# Antibody Fv design against a Harpellales single-stranded DNA binding protein

Target, an Ssb-like OB fold domain-containing protein from Harpellales (possibly one domain; its residues carry no prefix): MYLNKPSNRLVLISEFKPSMRGFDCEFIVLNCAIPTKLRDGGQVCKFKVSDKSGSIVLTLWGDSGEFIKPGDILRLEGAEAKLFKNTIFVTTSRYGKIKRIGENNMIFNELPFFSEVLWLTEEEHQMRQNENQPL

Starting Fv (heavy chain H: and light chain L:, each numbered sequentially): VH: EVQLVESGGGLVQPGGSLRLSCSASGFTFSKYEMHWVRQVPGKGLVWISFTDQAGISTAYADSVRGRFIISRDNAKNTLYLEMNNLRGEDTAVYYCARTSKYNADWGQGTLVTVSS VL: DIQLTQSPDSLAVSLGERATINCKSSQSLLYESLKINLLNWYQQRPGQPPRLLIHWASNRASGVPDRFSGSGFGTDFTLTITSLQAEDVAIYYCQQDYTDEWTFGQGTKLEIK

In silico complex, binder last:
Amino acid sequence: MYLNKPSNRLVLISEFKPSMRGFDCEFIVLNCAIPTKLRDGGQVCKFKVSDKSGSIVLTLWGDSGEFIKPGDILRLEGAEAKLFKNTIFVTTSRYGKIKRIGENNMIFNELPFFSEVLWLTEEEHQMRQNENQPL
Amino acid sequence: EVQLVESGGGLVQPGGSLRLSCSASGFTFSKYEMHWVRQVPGKGLVWISFTDQAGISTAYADSVRGRFIISRDNAKNTLYLEMNNLRGEDTAVYYCARTSKYNADWGQGTLVTVSS
Amino acid sequence: DIQLTQSPDSLAVSLGERATINCKSSQSLLYESLKINLLNWYQQRPGQPPRLLIHWASNRASGVPDRFSGSGFGTDFTLTITSLQAEDVAIYYCQQDYTDEWTFGQGTKLEIK
């Protein structure tokens, strides 16, 4: 019996869909973007994170991302998948929790990078079909 | 065709309240973050507020925090700005806006005038 | 927050000539997922609402003439207007879309010399 066994099924990055909420997941942190200071004195931090199924952007607001480093293994309890500029990212929901559960000992694949996949609405599909140049 | 149409502007006395609406059509409103931006006549553009797709995560410029409340009703494809305790410096044209992979879309604006 | 500084604050350019407006960001606007720079340019003619000119550093918005172009990377961006015409008299703004707390440059007033 593992003392740190999760109580719920862990969702793999490859299974994430926009508007999914309330799921649990685990991944290793690959890199961190420079934090952006917000007007209320908080910050937003973006990370590239990965599990065995691929990689995705993790976005965290406030202080929750302040001490996260490359190599950390994170468990999100109550995660949410959302869109930013038509690309998927994962975050903690309003009532979700983030736990650092280890470091440097997780099997992962950087590819596919799911945050480079475009999620288009019907009107955006039409615009893409009529476009002569990449965006 | 993407359309954003603001309404609800007008003349209000200092200390008063006003509620702006932004009606959205031509896109899947609930999949987009929404913003309010204002412009004092003859001055530059100033960001005011943001709400996420669900209306749960919000942010405000310092000048309006605690007085303005952004909200959305995804069933009605409508964005709102509740403005309370209005001041003379709140006199501006108010725009709603969104960005996407392919474009940035703004409404035509609605004028709010705060004057005795 | 991300600060945007435009230069110059104003300029006067003869008809048919070239205008160049710069925007500098206090941090990189490169969005790694799409490999794009999240900086927009707007035109605002007197008495009109803002009009999107350039989307994400270099992509002309629908209906914008070829004489408008954008370039740049990371922190340094440029709007170029060639063959200046009378209708190009306006105030031009850069705007960062990297965070949900948008920032605008202070604006650049373009006049005919």
């Amino acid at each position: 019996m593992y003392l740190n066994k999760p109580s719920n099924r862990l969702v793999l990055i490859s299974e994430f869909k926009p508007s999914m909420r309330g799921f649990d997941c685990e991944f290793i942190v690959l890199n961190c973007a420079i934090p952006t200071k917000l007007r209320d004195g908080g910050q937003v931090c973006k990370f590239k994170v990965s599990d065995k199924s691929g990689s995705i952007v993790l976005t965290l607001w406030g202080d929750s991302g302040e001490f996260i480093k490359p190599g950390d293994i994170l468990r999100l309890e109550g995660a949410e998948a959302k869109l930013f500029k038509n690309t998927i990212f994962v975050t903690t929901s309003r009532y979700g929790k983030i736990k650092r559960i280890g470091e440097n000992n997780m099997i992962f694949n950087e590819l596919p990078f799911f945050s480079e996949v475009l999620w288009l609405t019907e009107e955006e599909h039409q615009m893409r079909q009529n476009e002569n140049q990449p965006l | 065709e993407v359309q954003l149409v603001e309404s609800g502007g007008g003349l209000v006395q200092p200390g008063g309240s006003l509620r702006l609406s932004c009606s959205a059509s031509g896109f899947t409103f609930s999949k987009y973050e929404m913003h309010w931006v204002r412009q004092v006549p003859g001055k530059g553009l100033v960001w005011i507020s943001f709400t996420d797709q669900a209306g749960i995560s919000t942010a405000y410029a310092d000048s309006v925090r605690g007085r303005f409340i952004i909200s959305r009703d995804n069933a009605k494809n409508t964005l709102y700005l509740e403005m309370n305790n209005l001041r003379g410096e709140d006199t501006a044209v108010y725009y709603c806006a969104r960005t996407s992979k392919y474009n940035a879309d703004w409404g035509q604006g609605t004028l709010v005038t705060v004057s005795s | 927050d991300i600060q945007l500084t435009q230069s110059p604050d104003s300029l006067a350019v003869s008809l048919g000539e070239r205008a160049t407006i710069n925007c500098k960001s206090s941090q990189s606007l490169l969005y790694e997922s799409l490999k794009i720079n999240l900086l927009n340019w707007y035109q605002q003619r007197p008495g009109q609402p803002p009009r999107l000119l350039i989307h994400w550093a270099s992509n002309r918005a629908s209906g914008v003439p070829d004489r408008f172009s954008g370039s740049g990377f990371g922190t340094d961006f440029t709007l170029t207007i060639t063959s200046l015409q009378a209708e190009d008299v306006a105030i031009y703004y850069c705007q960062q879309d990297y965070t949900d707390e948008w920032t605008f440059g202070q604006g650049t007033k373009l006049e005919i010399k």

Every complex here is a computed model, and every binding outcome is a prediction rather than a measurement.

## Loops facing L83, F84 and T121

Step 1 introduces H:N103->I/L:L38->A, which is predicted to make the Fv bind much worse. In the starting design, H:N103 in CDR-H3 has no steady contact, while L:L38 in CDR-L1 packs on F84. Alanine shortens that hydrophobic side chain, but the variant cannot be placed reliably on the target, so the cause stays open.

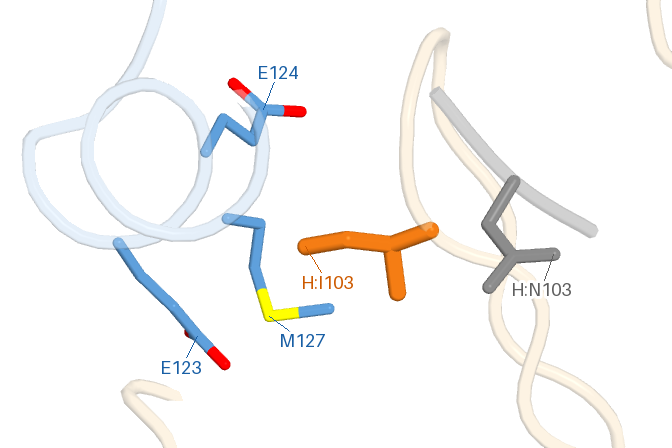
H:N103->I near E123, E124 and M127, with the old side chain gray, the new one orange and target residues blue. Here and below, any dashes link polar atoms that lie close in one sampled model; the description keeps to bonds found in a majority of the models.

With H:Q53->Y/L:Y98->Q in place, step 2 is predicted to underperform the running best, still the starting design, by a wide margin. H:Q53 in CDR-H2 hydrogen-bonds to the L83 backbone, and the L:Y98 backbone in CDR-L3 bonds to K46. One side chain grows bulkier and the other loses its ring. No dependable complex emerges to show which matters.

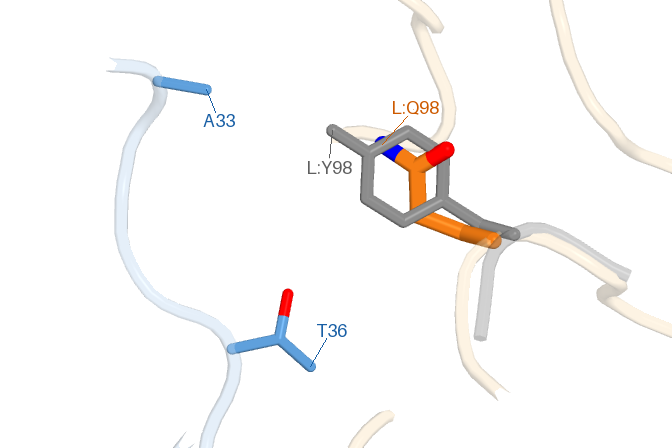
L:Y98->Q laid onto the earlier pose, with A33 and T36.

If H:G26->L/H:K31->N is tested, as in step 3, it should come out far behind the running best. These CDR-H1 residues only graze E123 and T121, respectively, and the variant has no trustworthy pose. Such light contacts do not explain so large a drop.

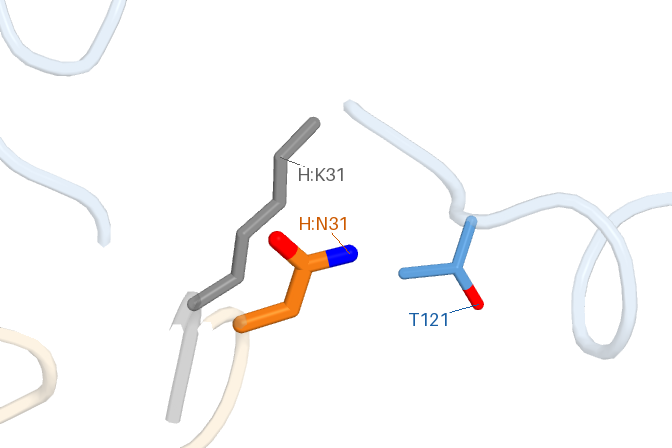
H:K31->N laid onto the earlier pose, with T121.

## The light chain at K46 and R39

In step 4, L:Y31->D/L:S33->F makes the Fv bind much better in the prediction, and this becomes the running best. In CDR-L1, L:Y31 packs on F84 and hydrogen-bonds to T87, whereas aspartate forms a salt bridge with K46. L:S33 lies against F113 and S115, whereas phenylalanine spreads across N31, A33, K46, F47, K48, V57 and F113. L:L34 gains packing on F113 and S115, and L:Y98 loses its bond to K46.

The pair plausibly suits both parts of a lysine: the carboxylate meets the charged tip, while the ring covers the aliphatic stem and nearby nonpolar surface. Neither replacement is tested alone.

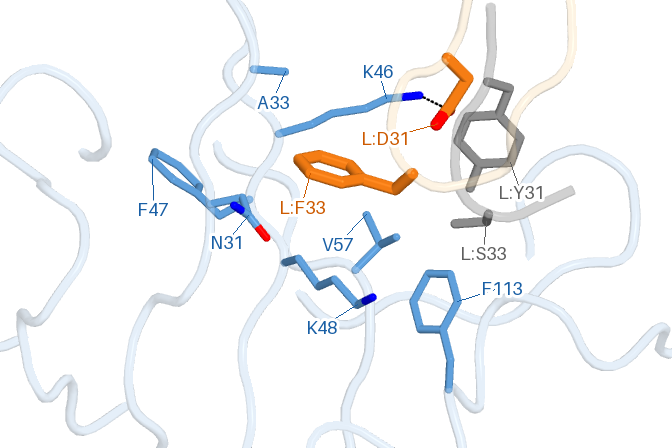
L:S33->F/L:Y31->D with N31, A33, K46, F47, K48, V57 and F113, the old binder laid onto the new pose.

With H:G26->R/L:E101->Y in place, step 5 is predicted to underperform the running best. Arginine at H:26 finds no steady partner. L:E101 in CDR-L3 packs on L38 and R39 and holds R39 through backbone hydrogen bonds and a salt bridge, but tyrosine merely brushes K37, L38 and R39. Contacts shift elsewhere too, with H:S100 losing its bond to E124. Removing the acid opposite R39 is the likelier cause.

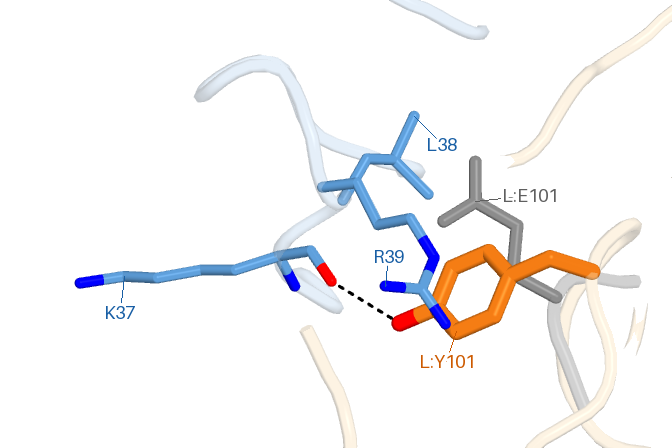
L:E101->Y with K37, L38 and R39.

If L:F33->S/L:Y98->L is tested in step 6, it should fall far behind the running best. The Fv adopts a different pose. Serine at L:33 now lies by N8, G22, F23, D24 and G78, and L:98 moves from the fringe of T36, K46 and F84 to pack on R21. Despite new hydrogen bonds, this suggests that the original site holds less well without the ring.

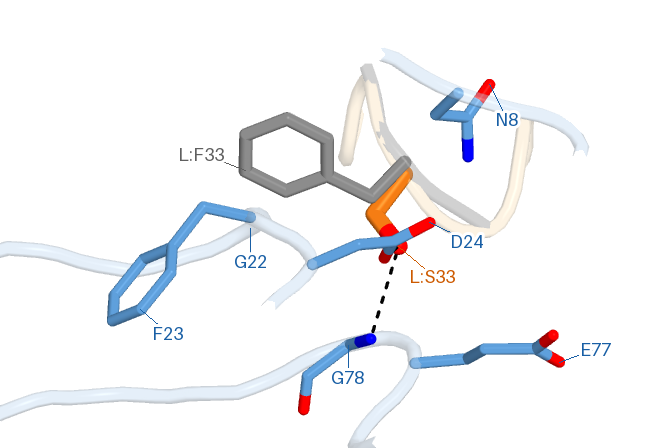
L:F33->S with N8, G22, F23, D24, E77 and G78, the old binder laid onto the new pose.

## CDR-H2 and the light-chain loops

Step 7, H:A54->S/H:I56->S, leaves predicted binding about the same and is not kept. H:54 skims R21 as either alanine or serine, and H:56 goes from packing on R94 to hardly reaching it. This edge of CDR-H2 seems to contribute little and to tolerate small polar residues.

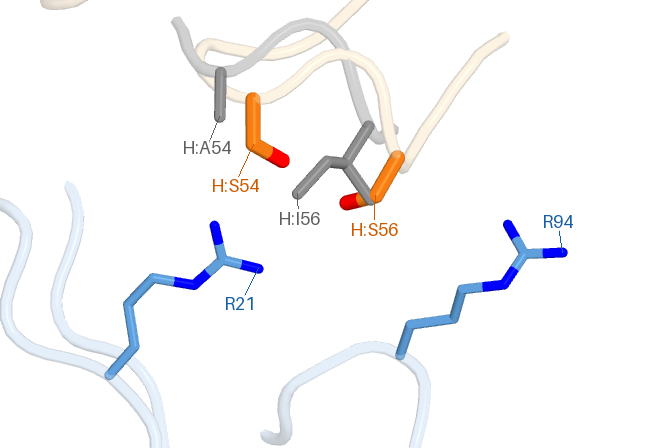
H:I56->S/H:A54->S with R21 and R94.

With H:Q53->L/L:F33->S in place, step 8 is predicted to underperform the running best severely. The leucine side chain cannot hydrogen-bond to the L83 backbone, and serine cannot cover the patch around F47 and V57. The models settle on no reliable pose. The loss of L:F33, shared with step 6, is the stronger suspect.

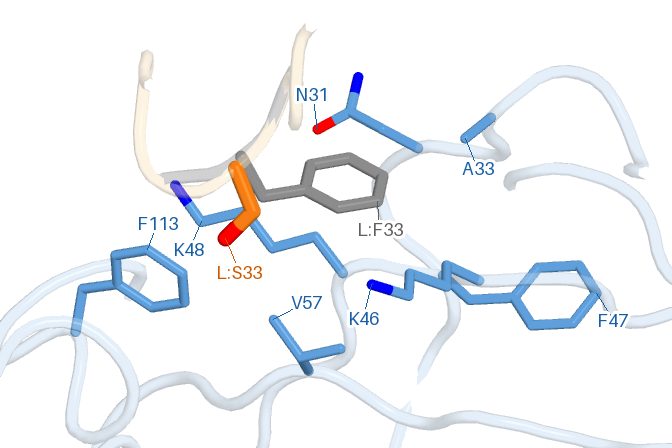
L:F33->S laid onto the earlier pose, with N31, A33, K46, F47, K48, V57 and F113.

If L:L38->A/L:Y98->M is tested in step 9, it should come out ahead of the running best, and both replacements carry forward. Alanine gives up the packing on F84, and methionine touches T36, K46 and F84 as lightly as tyrosine does.

The gains lie elsewhere. L:D1 adds a backbone-to-backbone hydrogen bond with L38, and L:Q27 trades its bond to T36 for packing and a backbone bond at K37. L:D1 also loses its salt bridge with R39, and H:K101 its packing on N86. Slimmer side chains may let the light chain reseat along this stretch. Since L:L38->A also appears in step 1, its effect seems to depend on the surrounding residues.

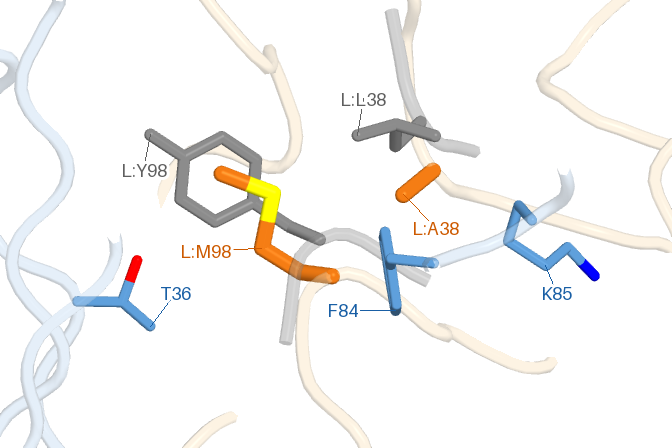
L:Y98->M/L:L38->A with T36, F84 and K85.

In step 10, L:F33->S/L:E101->K makes the Fv bind far worse in the prediction. The ring again leaves its patch, and L:E101, here packing on L38, reverses its charge close to R39. No credible pose results. Lost packing and charge repulsion could both contribute.

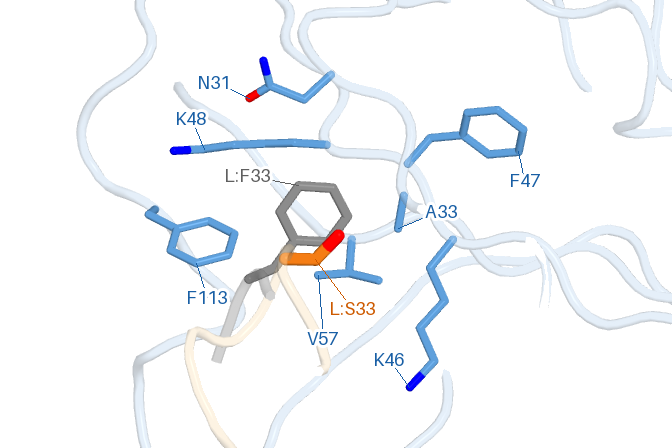
L:F33->S with N31, A33, K46, F47, K48, V57 and F113.

With H:G26->D/H:S57->G in place, step 11 is predicted to roughly match the running best, which stays unchanged. Aspartate grazes E123 just as glycine does. H:57 in CDR-H2 loses a faint contact with K82, and H:Y32 stops packing on T121. Both replaced positions appear peripheral.

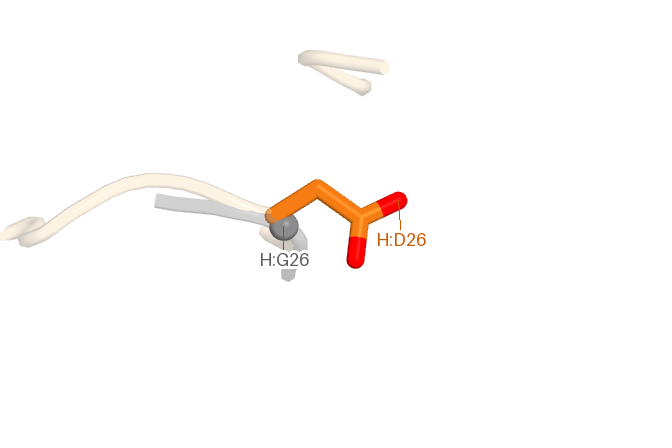
H:G26->D, with no target residue close enough to be drawn.

## CDR-L1, then the heavy chain at the E123 helix

If L:D31->I/L:L34->M is tested in step 12, it should come out behind the running best. Isoleucine packs on K46 but cannot form the salt bridge. At L:34, methionine exchanges leucine's contacts with T87 and S115 for V57 and F113. L:E32 loses its bond to the I34 backbone, and new hydrogen bonds from H:Y102 to R128 and from the L:M98 backbone to K46 do not compensate. K46 probably prefers an acidic partner to a purely hydrophobic one.

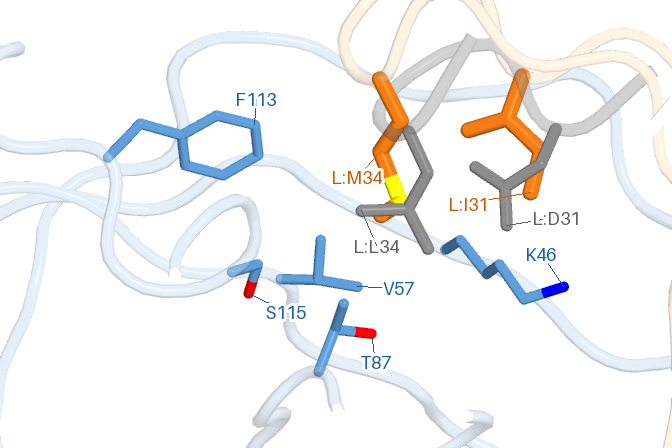
L:L34->M/L:D31->I with K46, V57, T87, F113 and S115.

In step 13, L:F33->G/L:D97->A is predicted to make the Fv bind much worse. Glycine removes the aromatic side chain entirely, and alanine removes the CDR-L3 acid that pairs with K85. The variant's position on the target is uncertain. Either loss could matter, and the drop fits the other variants that remove L:F33.

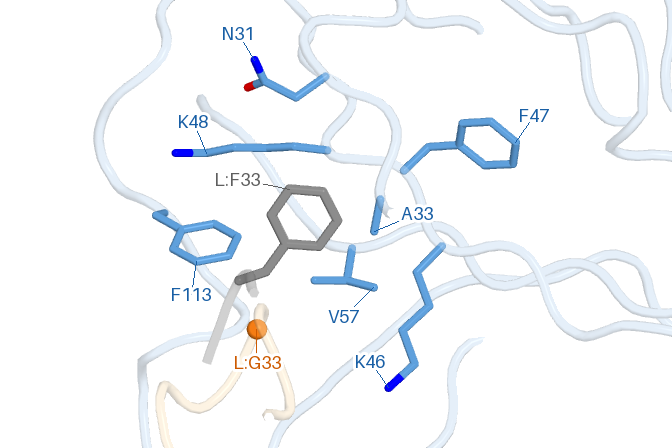
L:F33->G laid onto the earlier pose, with N31, A33, K46, F47, K48, V57 and F113.

With H:F27->K/H:N103->I in place, step 14 is predicted to outperform the running best, and both replacements are kept. H:F27 in CDR-H1 grazes E123, while lysine has no steady contact. H:N103 by now packs on M127, while isoleucine only skims E124 and M127.

The new side chains therefore explain little directly. However, H:T28 gains packing on T121 and a hydrogen bond to E123, and H:K31 packs on T121, which suggests that CDR-H1 settles closer to the target. The gain comes despite losing the H:Q53 bond to L83. H:N103->I, also part of step 1, is evidently tolerated in this setting.

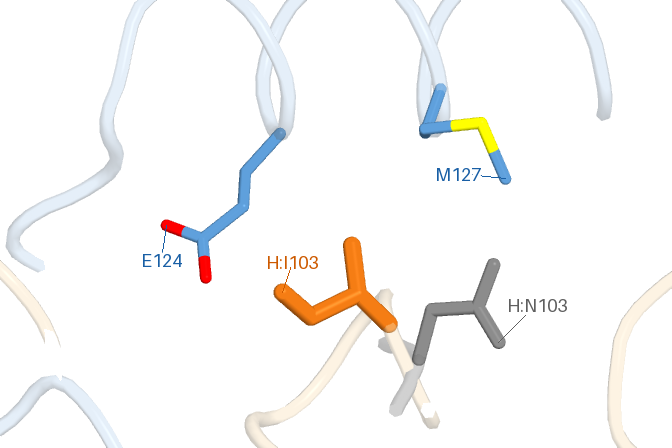
H:N103->I with E124 and M127.

## The whole interface

The best design overall comes from step 14 and carries H:F27->K/H:N103->I/L:Y31->D/L:S33->F/L:L38->A/L:Y98->M. It is predicted to bind far better than the starting Fv, with a confidently modeled interface.

Final sequence: VH: EVQLVESGGGLVQPGGSLRLSCSASGKTFSKYEMHWVRQVPGKGLVWISFTDQAGISTAYADSVRGRFIISRDNAKNTLYLEMNNLRGEDTAVYYCARTSKYIADWGQGTLVTVSS VL: DIQLTQSPDSLAVSLGERATINCKSSQSLLDEFLKINALNWYQQRPGQPPRLLIHWASNRASGVPDRFSGSGFGTDFTLTITSLQAEDVAIYYCQQDMTDEWTFGQGTKLEIK

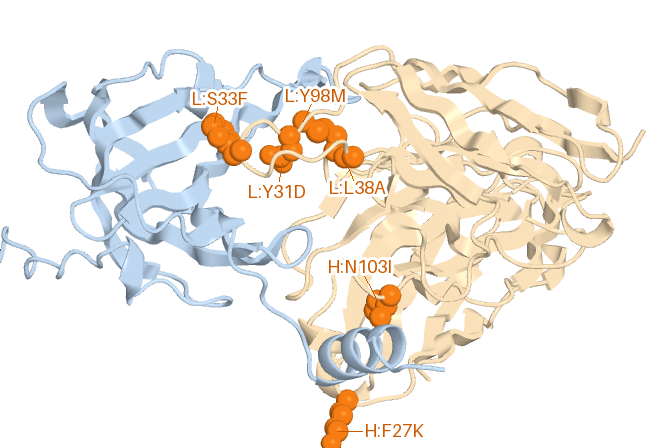
The final complex, with the target pale blue, the binder pale orange and side chains that differ from the start as orange spheres.

The predictions most clearly favor an aromatic residue at L:33, covering A33, K46, F47, K48 and V57, with an acid at L:31 for K46. They also favor keeping acids opposite the other basic residues: L:E101 at R39, L:D97 at K85 and, though it is never varied, H:D52 at K82.

The remaining support comes from hydrogen bonds and packing. L:D1 and L:Q27 bond to the K37–L38 backbone, H:T28, H:Y32 and H:S100 offer hydroxyls to T121, E123 and E124, and the H:Y102 ring lies on L120, E124, R128 and E131. Alanine at L:38 with methionine at L:98, and lysine at H:27 with isoleucine at H:103, appear to help indirectly, while H:54, H:56 and H:57 accept small residues.

Because every replacement is tested in a pair, these preferences remain inferences. The predictions argue against shrinking L:F33, removing or reversing the acids that face K46, R39 and K85, and judging a replacement from a single sequence background.